Student: What is the starting design, and how does it sit? The target is a UPF0033 domain-containing protein from Bacillota, and the binder is a 126-residue nanobody.

Target sequence: MVDARGFSCPMPVVMTKKEIEKTKAAQLEVMVDNKVSVENITRFAQNIGYSVEVVKEGEDFKLKLKK

Starting nanobody: EVQLVESGGGLVQPGGSLRLSCAASGFDFEDHYMYWVRQAPGKGLEWVATITSRTNRKYYVDSVKGRFTISRDNAKKSLYLQMNSLRAEDTAVYYCARPNSDYYDSDDLEELFGYRGQGTLVTVSS

Co-folded model of the target and the binder:
């Protein structure tokens, strides 16, 4: 899981990319606190073969990445 | 031109307090998350705190939770860090910062937080 709450563009995508490269995980959860990060991570993840499910949790967002 | 100017640092004894200020200009301050980052002597840059742009949510590195308070005044385009219960490990140059989106593919904090001021030195020592 990557907790990128408290970070704006480009940090949440950078943190997500680093975790994917480190772990090579087929599934990953990412927490963010803004819609721009949701959009950017979704685009990045789909471009490298993940599907993305977005779940709103209060004012936060959880992205579930799955290959 | 983005400008950030930090002030308020100084020499203080352990357990003391300082309030840092940052004057911002050259960008729409109210629309940006703002950050405090610090660099201890001989070490890399460390993220300290974030305040969000619109919800004014506050986030802290674990080592400063309960001791530091980040705040902002959008009308004055100013960012603040109230530091209480200071410890020797808090000794560092403190920077007011904003990410530089041009370094999207970097994992180096100095590149990612490329918009920062000259810094203000905080020394916590007996």
């Amino acid at each position: 899981m990557v907790d990128a709450r408290g970070f704006s563009c480009p940090m949440p995508v950078v943190m997500t990319k680093k975790e994917i490269e480190k772990t090579k995980a087929a599934q990953l959860e990412v927490m963010v606190d803004n819609k721009v990060s949701v959009e950017n991570i979704t685009r990045f993840a789909q471009n490298i073969g993940y599907s993305v499910e977005v779940v709103k949790e209060g004012e936060d967002f959880k992205l579930k990445l799955k290959k | 031109e983005v400008q950030l100017v930090e002030s308020g640092g100084g020499l203080v004894q352990p357990g003391g307090s300082l309030r840092l200020s940052c004057a911002a200009s050259g960008f729409d301050f109210e629309d940006h998350y703002m950050y405090w980052v610090r660099q201890a002597p001989g070490k890399g840059l460390e993220w300290v705190a974030t305040i969000t742009s619109r919800t004014n949510r506050k986030y802290y590195v674990d080592s400063v939770k309960g001791r530091f308070t980040i705040s902002r005044d959008n009308a004055k385009k100013s960012l603040y860090l109230q530091m209480n219960s200071l410890r020797a490990e808090d000794t560092a140059v403190y920077y007011c910062a904003r990410p530089n989106s041009d370094y999207y593919d970097s994992d180096d904090l100095e590149e990612l937080f490329g918009y920062r001021g000259q810094g203000t030195l905080v020394t916590v020592s007996s």

Tutor: Every structure and outcome here is computed, and none is measured. Numbering is sequential along each chain, not an antibody scheme.

Binder Y33, Y35, W47, T50 and Y59 gather around the target's R5–S8 loop and D33, while binder R57 forms a salt bridge with target D60. CDR3 lies against the target helix carrying P10, M11, V14, K17 and K18. This design is the incumbent until another outranks it.

Student: What does T50Y+N100W do to the nanobody?

Tutor: T50 rests against target G6 and hydrogen-bonds to its backbone, while N100 grazes target P10. The design is far inferior by the score. It has no reliable predicted pose, so crowding by the larger rings is only a guess.

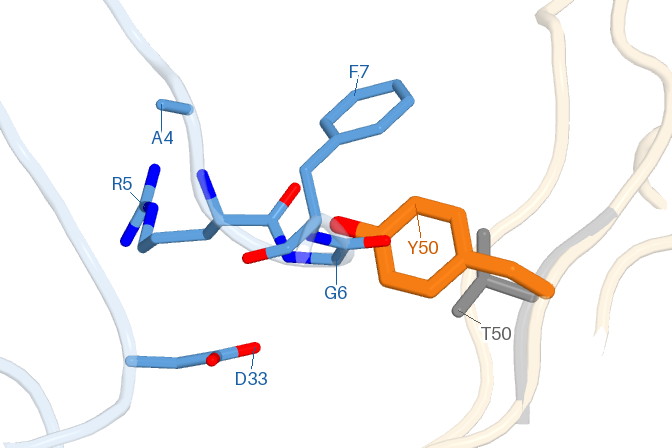
T50Y overlaid on the earlier pose near target G6, F7 and D33, with the old side chain gray, the new one orange and target residues blue. Dashes in these pictures mark polar contacts in a single prediction; the discussion ignores those that don't recur across predictions.

Student: How about D102S+Y103D+L109F?

Tutor: D102 and Y103 have no lasting contacts, and L109 just reaches target M11. Predicted binding is essentially unchanged, so the incumbent stays. F109 settles against M11 and binder Y104 gains target C9 and N40, but binder D105 loses its salt bridge to target K17. These changes may cancel.

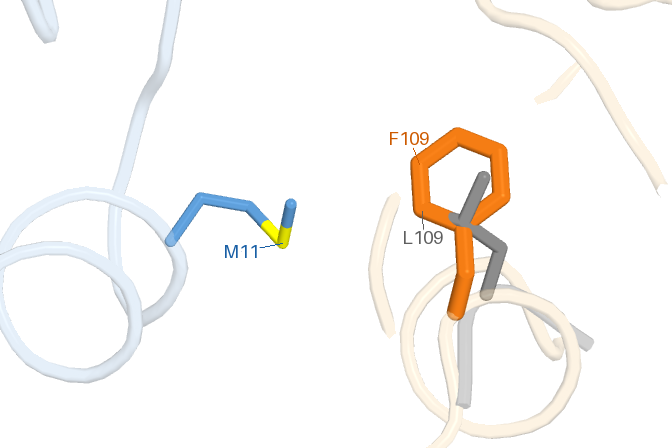
L109F beside target M11.

Student: And Y35N+D107W?

Tutor: Y35 lies against target F7 and hydrogen-bonds to S8, while D107 contacts target K18. The modelled interaction gets much weaker, and the binder cannot be placed with confidence. Losing the tyrosine's hold on the loop is a plausible cause, though the mutations are not separated.

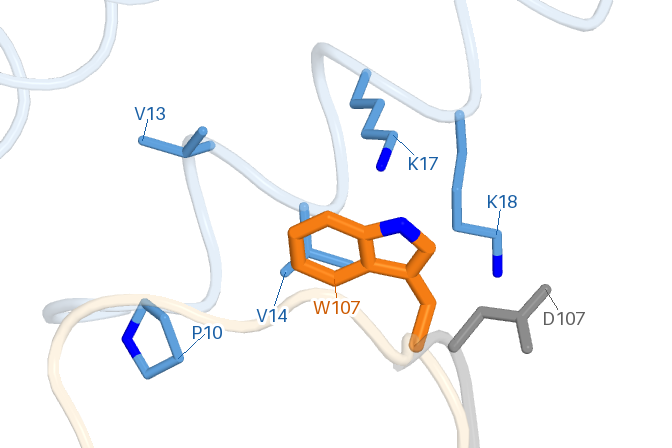
D107W overlaid on the earlier pose near target V14, K17 and K18.

Student: What happens with P99L alone?

Tutor: P99, in CDR3, only skims target S8, C9 and P10. Predicted binding is greatly improved, and this becomes the incumbent. L99 nestles against target S8 and M11. Its branched hydrocarbon probably fills space that the compact proline leaves open, and methionine makes a suitably nonpolar partner.

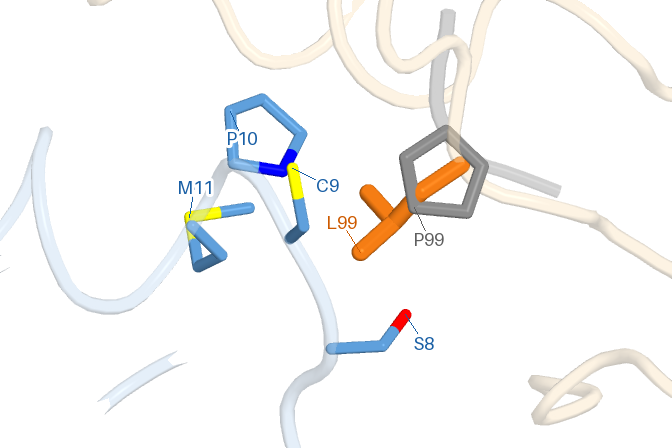
P99L with target S8, C9, P10 and M11.

Student: With L99 carried forward, what about N100Y+L112I?

Tutor: N100 brushes target P10, and L112 covers target M11 and V14. The pair is computed to be strongly unfavorable. Y100 finds no stable partner, I112 keeps only M11, and binder L99 and F113 both lose M11. Either mutation could be disturbing the nonpolar cluster around that methionine.

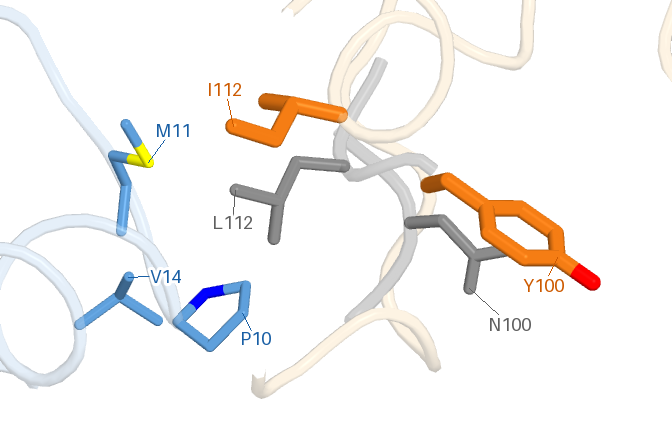
N100Y+L112I near target P10, M11 and V14.

Student: How does Y33L+Y59H+Y104F fare?

Tutor: Y33 and Y59 line the target's R5–S8 loop and hydrogen-bond to its D33, while Y104 meets target C9 and P10. Predicted binding is sharply reduced, with no dependable pose. All three hydroxyls disappear, so lost bonding to D33 may contribute, but no single mutation can be blamed.

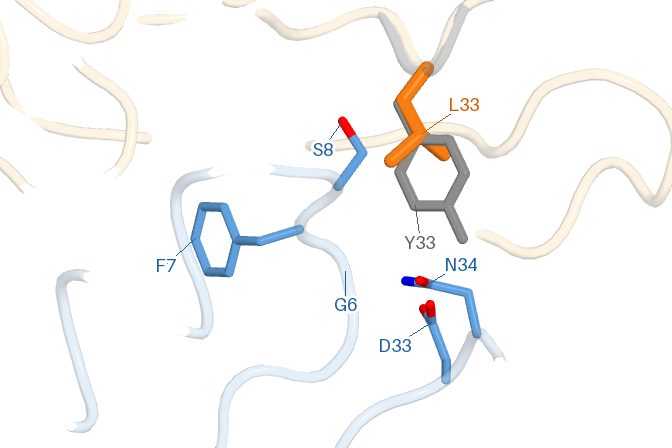
Y33L overlaid on the earlier pose near target G6, F7, S8 and D33.

Student: What about F29I+L99P+D105Y?

Tutor: F29 has no regular target partner, L99 contacts target S8 and M11, and D105 pairs with target K17. This design is inferior by the score. I29 makes no steady contact, and P99 and Y105 merely graze target S8 and V14, respectively, although binder L109 gains M11. Undoing the leucine probably explains much of the loss.

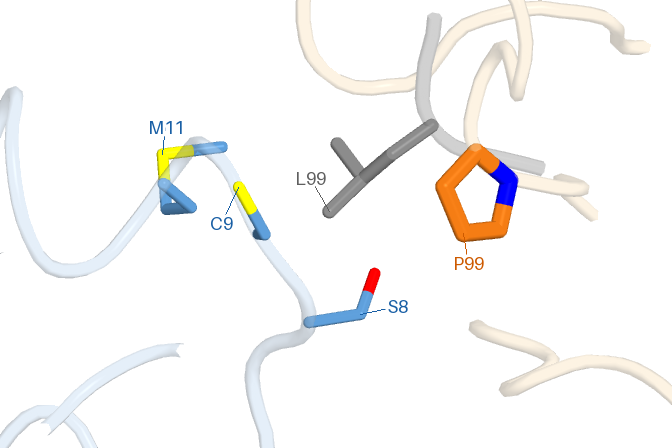
L99P with target S8, C9 and M11.

Student: And F29I+S101E+D107Y?

Tutor: F29 is unengaged, S101 skims target C9 and P10, and D107 leans on target K18. The modelled interaction gets stronger, and all three mutations join the incumbent.

Y107 spreads across target M11, V14, M15 and K18, while contacts at 29 and 101 stay as they were. Binder Y33 gains a hydrogen bond to target N34, and binder D105 loses its salt bridge. A ring covering the helix's nonpolar face is the likeliest explanation, though this design does not isolate it.

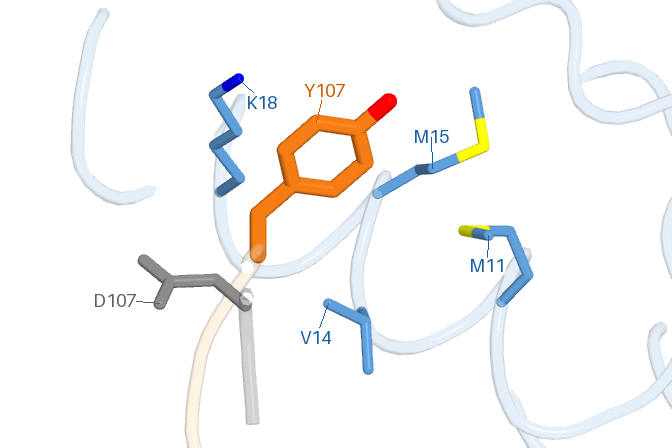
D107Y with target M11, V14, M15 and K18.

Student: What does H32Y+E111Y do?

Tutor: Neither H32 in CDR1 nor E111 in CDR3 holds a target contact. The pair is computed to be favorable and is carried forward in the new incumbent. Neither tyrosine engages the target steadily either, so the contacts do not explain the gain.

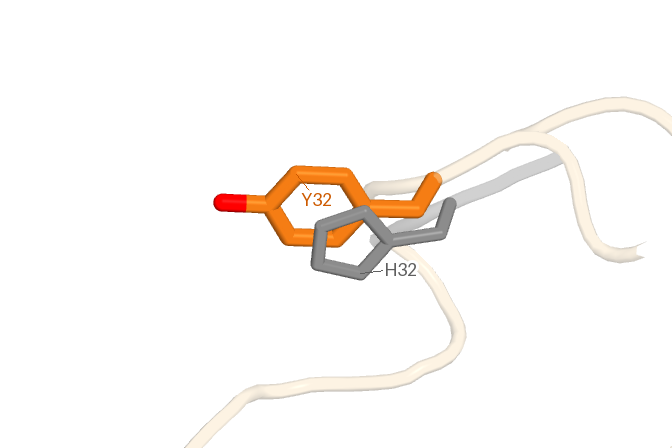
H32Y, with no target residue close enough to draw.

Student: How about Y107D+L109F?

Tutor: Y107 spans target M11, V14, M15 and K18, and L109 brushes M11. Predicted binding is reduced. F109 contacts M11 more fully, but D107 keeps only K18, now through a salt bridge. Since L109F appears earlier in a neutral design, the likely lesson is that a charge pair cannot replace the ring's coverage.

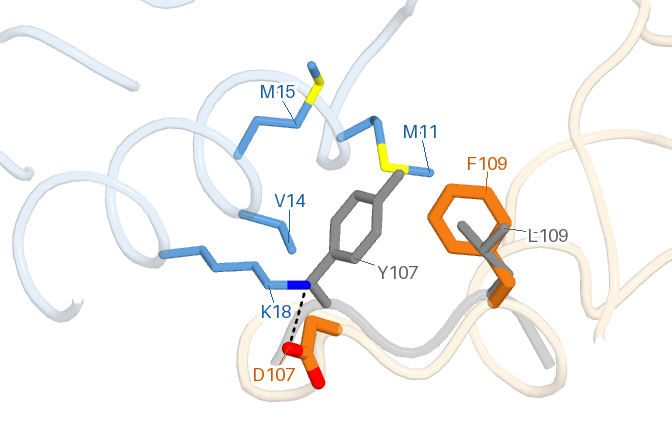
Y107D+L109F with target M11, V14, M15 and K18.

Student: What comes of L99W+E101D+Y107W?

Tutor: L99 now touches target S8, P10 and M11, E101 skims target C9 and P10, and Y107 lies along the helix. By the score, the design is far inferior. W99 keeps S8 and M11 and hydrogen-bonds to the S8 backbone, but D101 disengages and W107 meets only target P10 and V14. Binder F113 also loses M11. The tryptophans may be too bulky to preserve the fit.

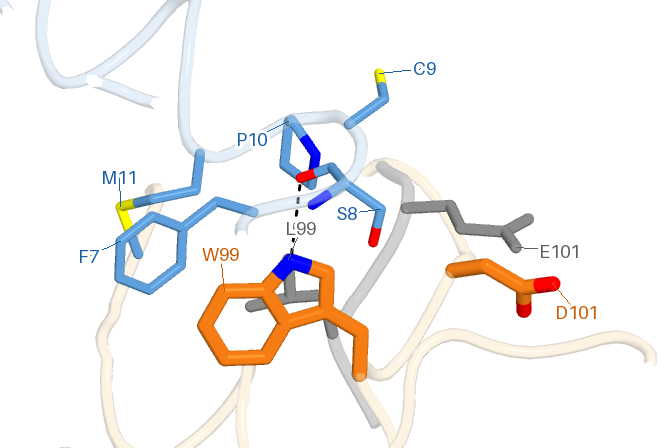
L99W+E101D beside target residues F7 through M11.

Student: And L99P+E101Y?

Tutor: L99 sits against target S8, P10 and M11, with E101 at the edge of target C9 and P10. The modelled interaction gets much weaker. P99 hardly reaches S8, which Y101 now contacts. Binder Y107 and L109 gain helix contacts, but binder Y104 loses target P10 and V13. These gains apparently cannot make up for the missing leucine and the rearrangement.

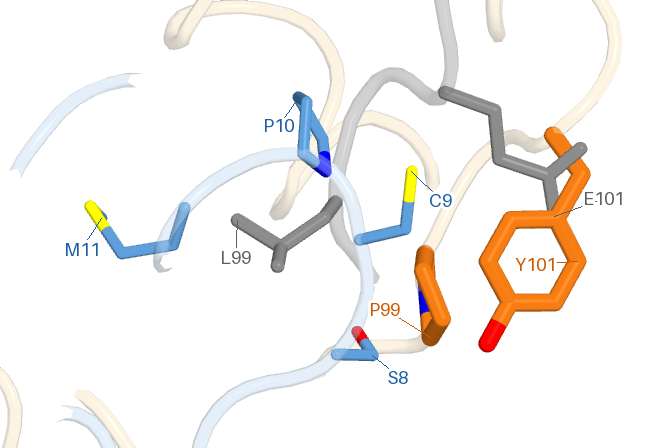
L99P+E101Y with target S8, C9, P10 and M11.

Student: What about T52Y+Y107R+L109Y?

Tutor: T52 grazes target D33, Y107 covers the helix from M11 to K18, and L109 just reaches M11. The combination is computed to be highly unfavorable. Y52 has no stable contact, and Y109 rests on M11. R107 touches target K18 and pairs with target E21, but sits near the target's positive K17. Charge repulsion and lost nonpolar coverage may both matter.

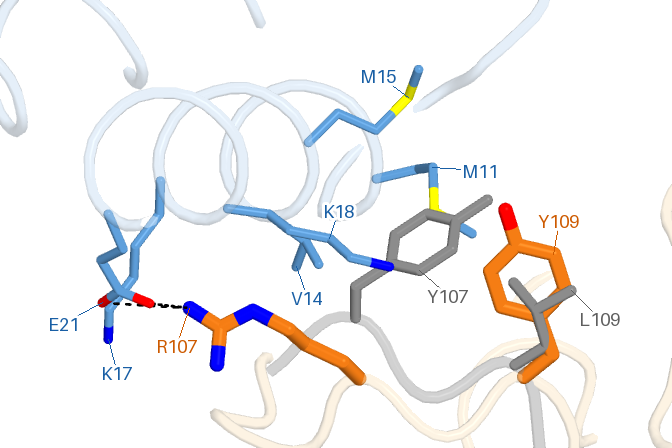
Y107R+L109Y near target M11, K17, K18 and E21.

Student: How does R54Y+L99P+Y107D compare?

Tutor: R54 has no lasting partner, whereas L99 and Y107 both contact target M11 and its surroundings. Predicted binding is greatly reduced. Y54 remains unengaged, P99 only brushes target S8, and D107 retreats to a salt bridge with target K18. Binder L112 also loses target V14. Removing two nonpolar supports together is the probable cause.

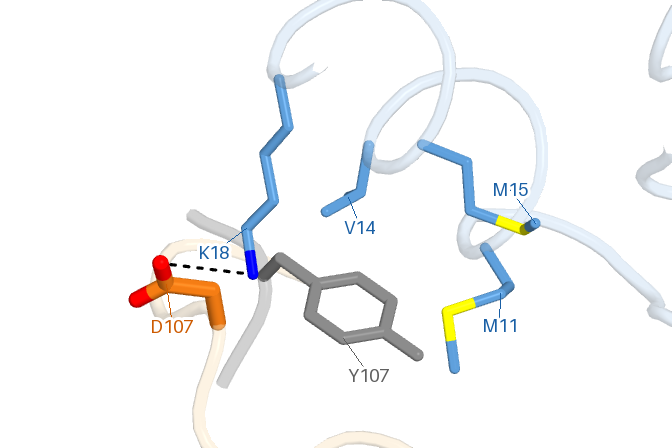
Y107D beside target M11, V14, M15 and K18.

Student: What does D105G do by itself?

Tutor: In the incumbent, D105 hydrogen-bonds through its backbone to target K17. Predicted binding is about the same, and the mutation is not kept. G105 lightly touches target V14, and binder L99 loses target P10. The aspartate side chain therefore seems to contribute little.

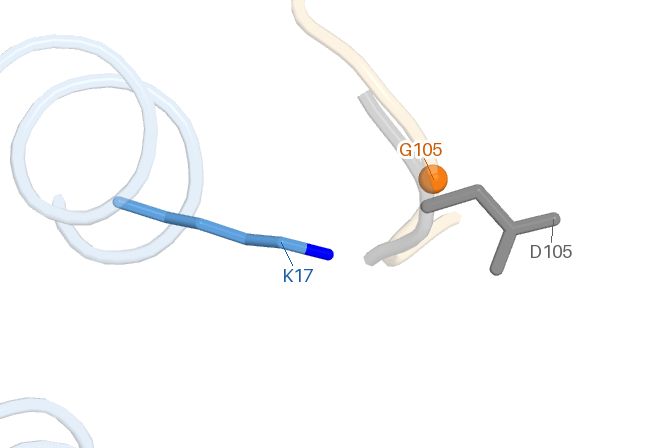
D105G near target K17.

Student: And S106K+Y107E+L112Y?

Tutor: S106 skims target V14, Y107 spans target M11, V14, M15 and K18, and L112 shares M11 and V14. The modelled interaction gets weaker. K106 still only skims V14, and Y112 adds target P10. E107 keeps V14 and forms a salt bridge with K18, but leaves both methionines. Binder D105 regains its salt bridge, while binder L99 and Y104 lose P10. Again, charge pairs seem a poor trade for nonpolar contact.

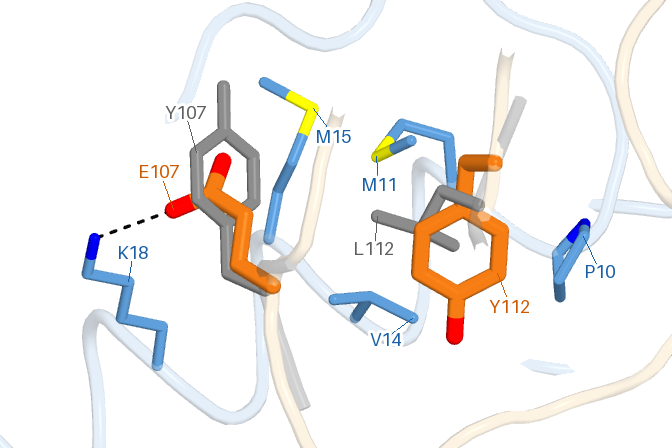
Y107E+L112Y with target P10, M11, V14, M15 and K18.

Student: Which design comes out best overall?

Tutor: The incumbent carrying F29I+H32Y+P99L+S101E+D107Y+E111Y. It is far superior to the start by the score, and its interface is predicted with confidence.

Its sequence: EVQLVESGGGLVQPGGSLRLSCAASGFDIEDYYMYWVRQAPGKGLEWVATITSRTNRKYYVDSVKGRFTISRDNAKKSLYLQMNSLRAEDTAVYYCARLNEDYYDSYDLEYLFGYRGQGTLVTVSS

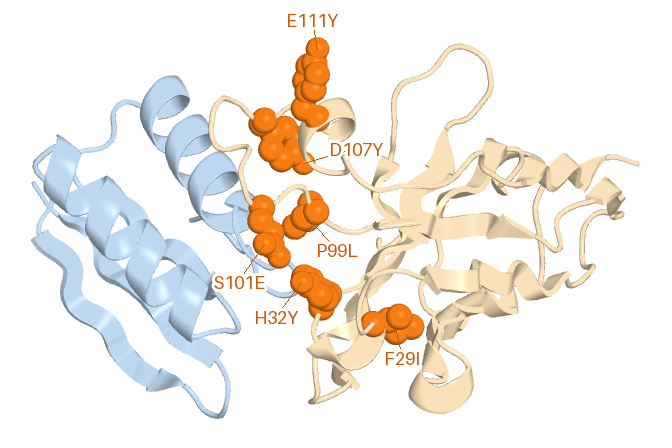
The whole final complex, with the target pale blue, the binder pale orange and side chains that differ from the start as orange spheres.

Student: So what does this target want from a binder?

Tutor: The predictions favor holding two neighboring surfaces. At the target's R5–S8 loop and D33, they favor keeping the hydrogen-bonding tyrosines at binder positions 33, 35 and 59 and the small, polar T50. That evidence comes from combined mutations, and the accompanying W47 and R57 are untested.

On the target helix around M11 and V14, they favor well-fitted nonpolar contact: leucine at binder 99, tyrosine at 107 and leucine at 112, alongside Y104 and F113. Only the benefit of L99 is isolated, while position 105 tolerates losing its side chain.

They argue against proline at 99, charged residues at 107, and assuming that a larger ring fits better. Covering the helix's methionines and valine while preserving the loop's hydrogen bonds is expected to serve binding better than adding salt bridges.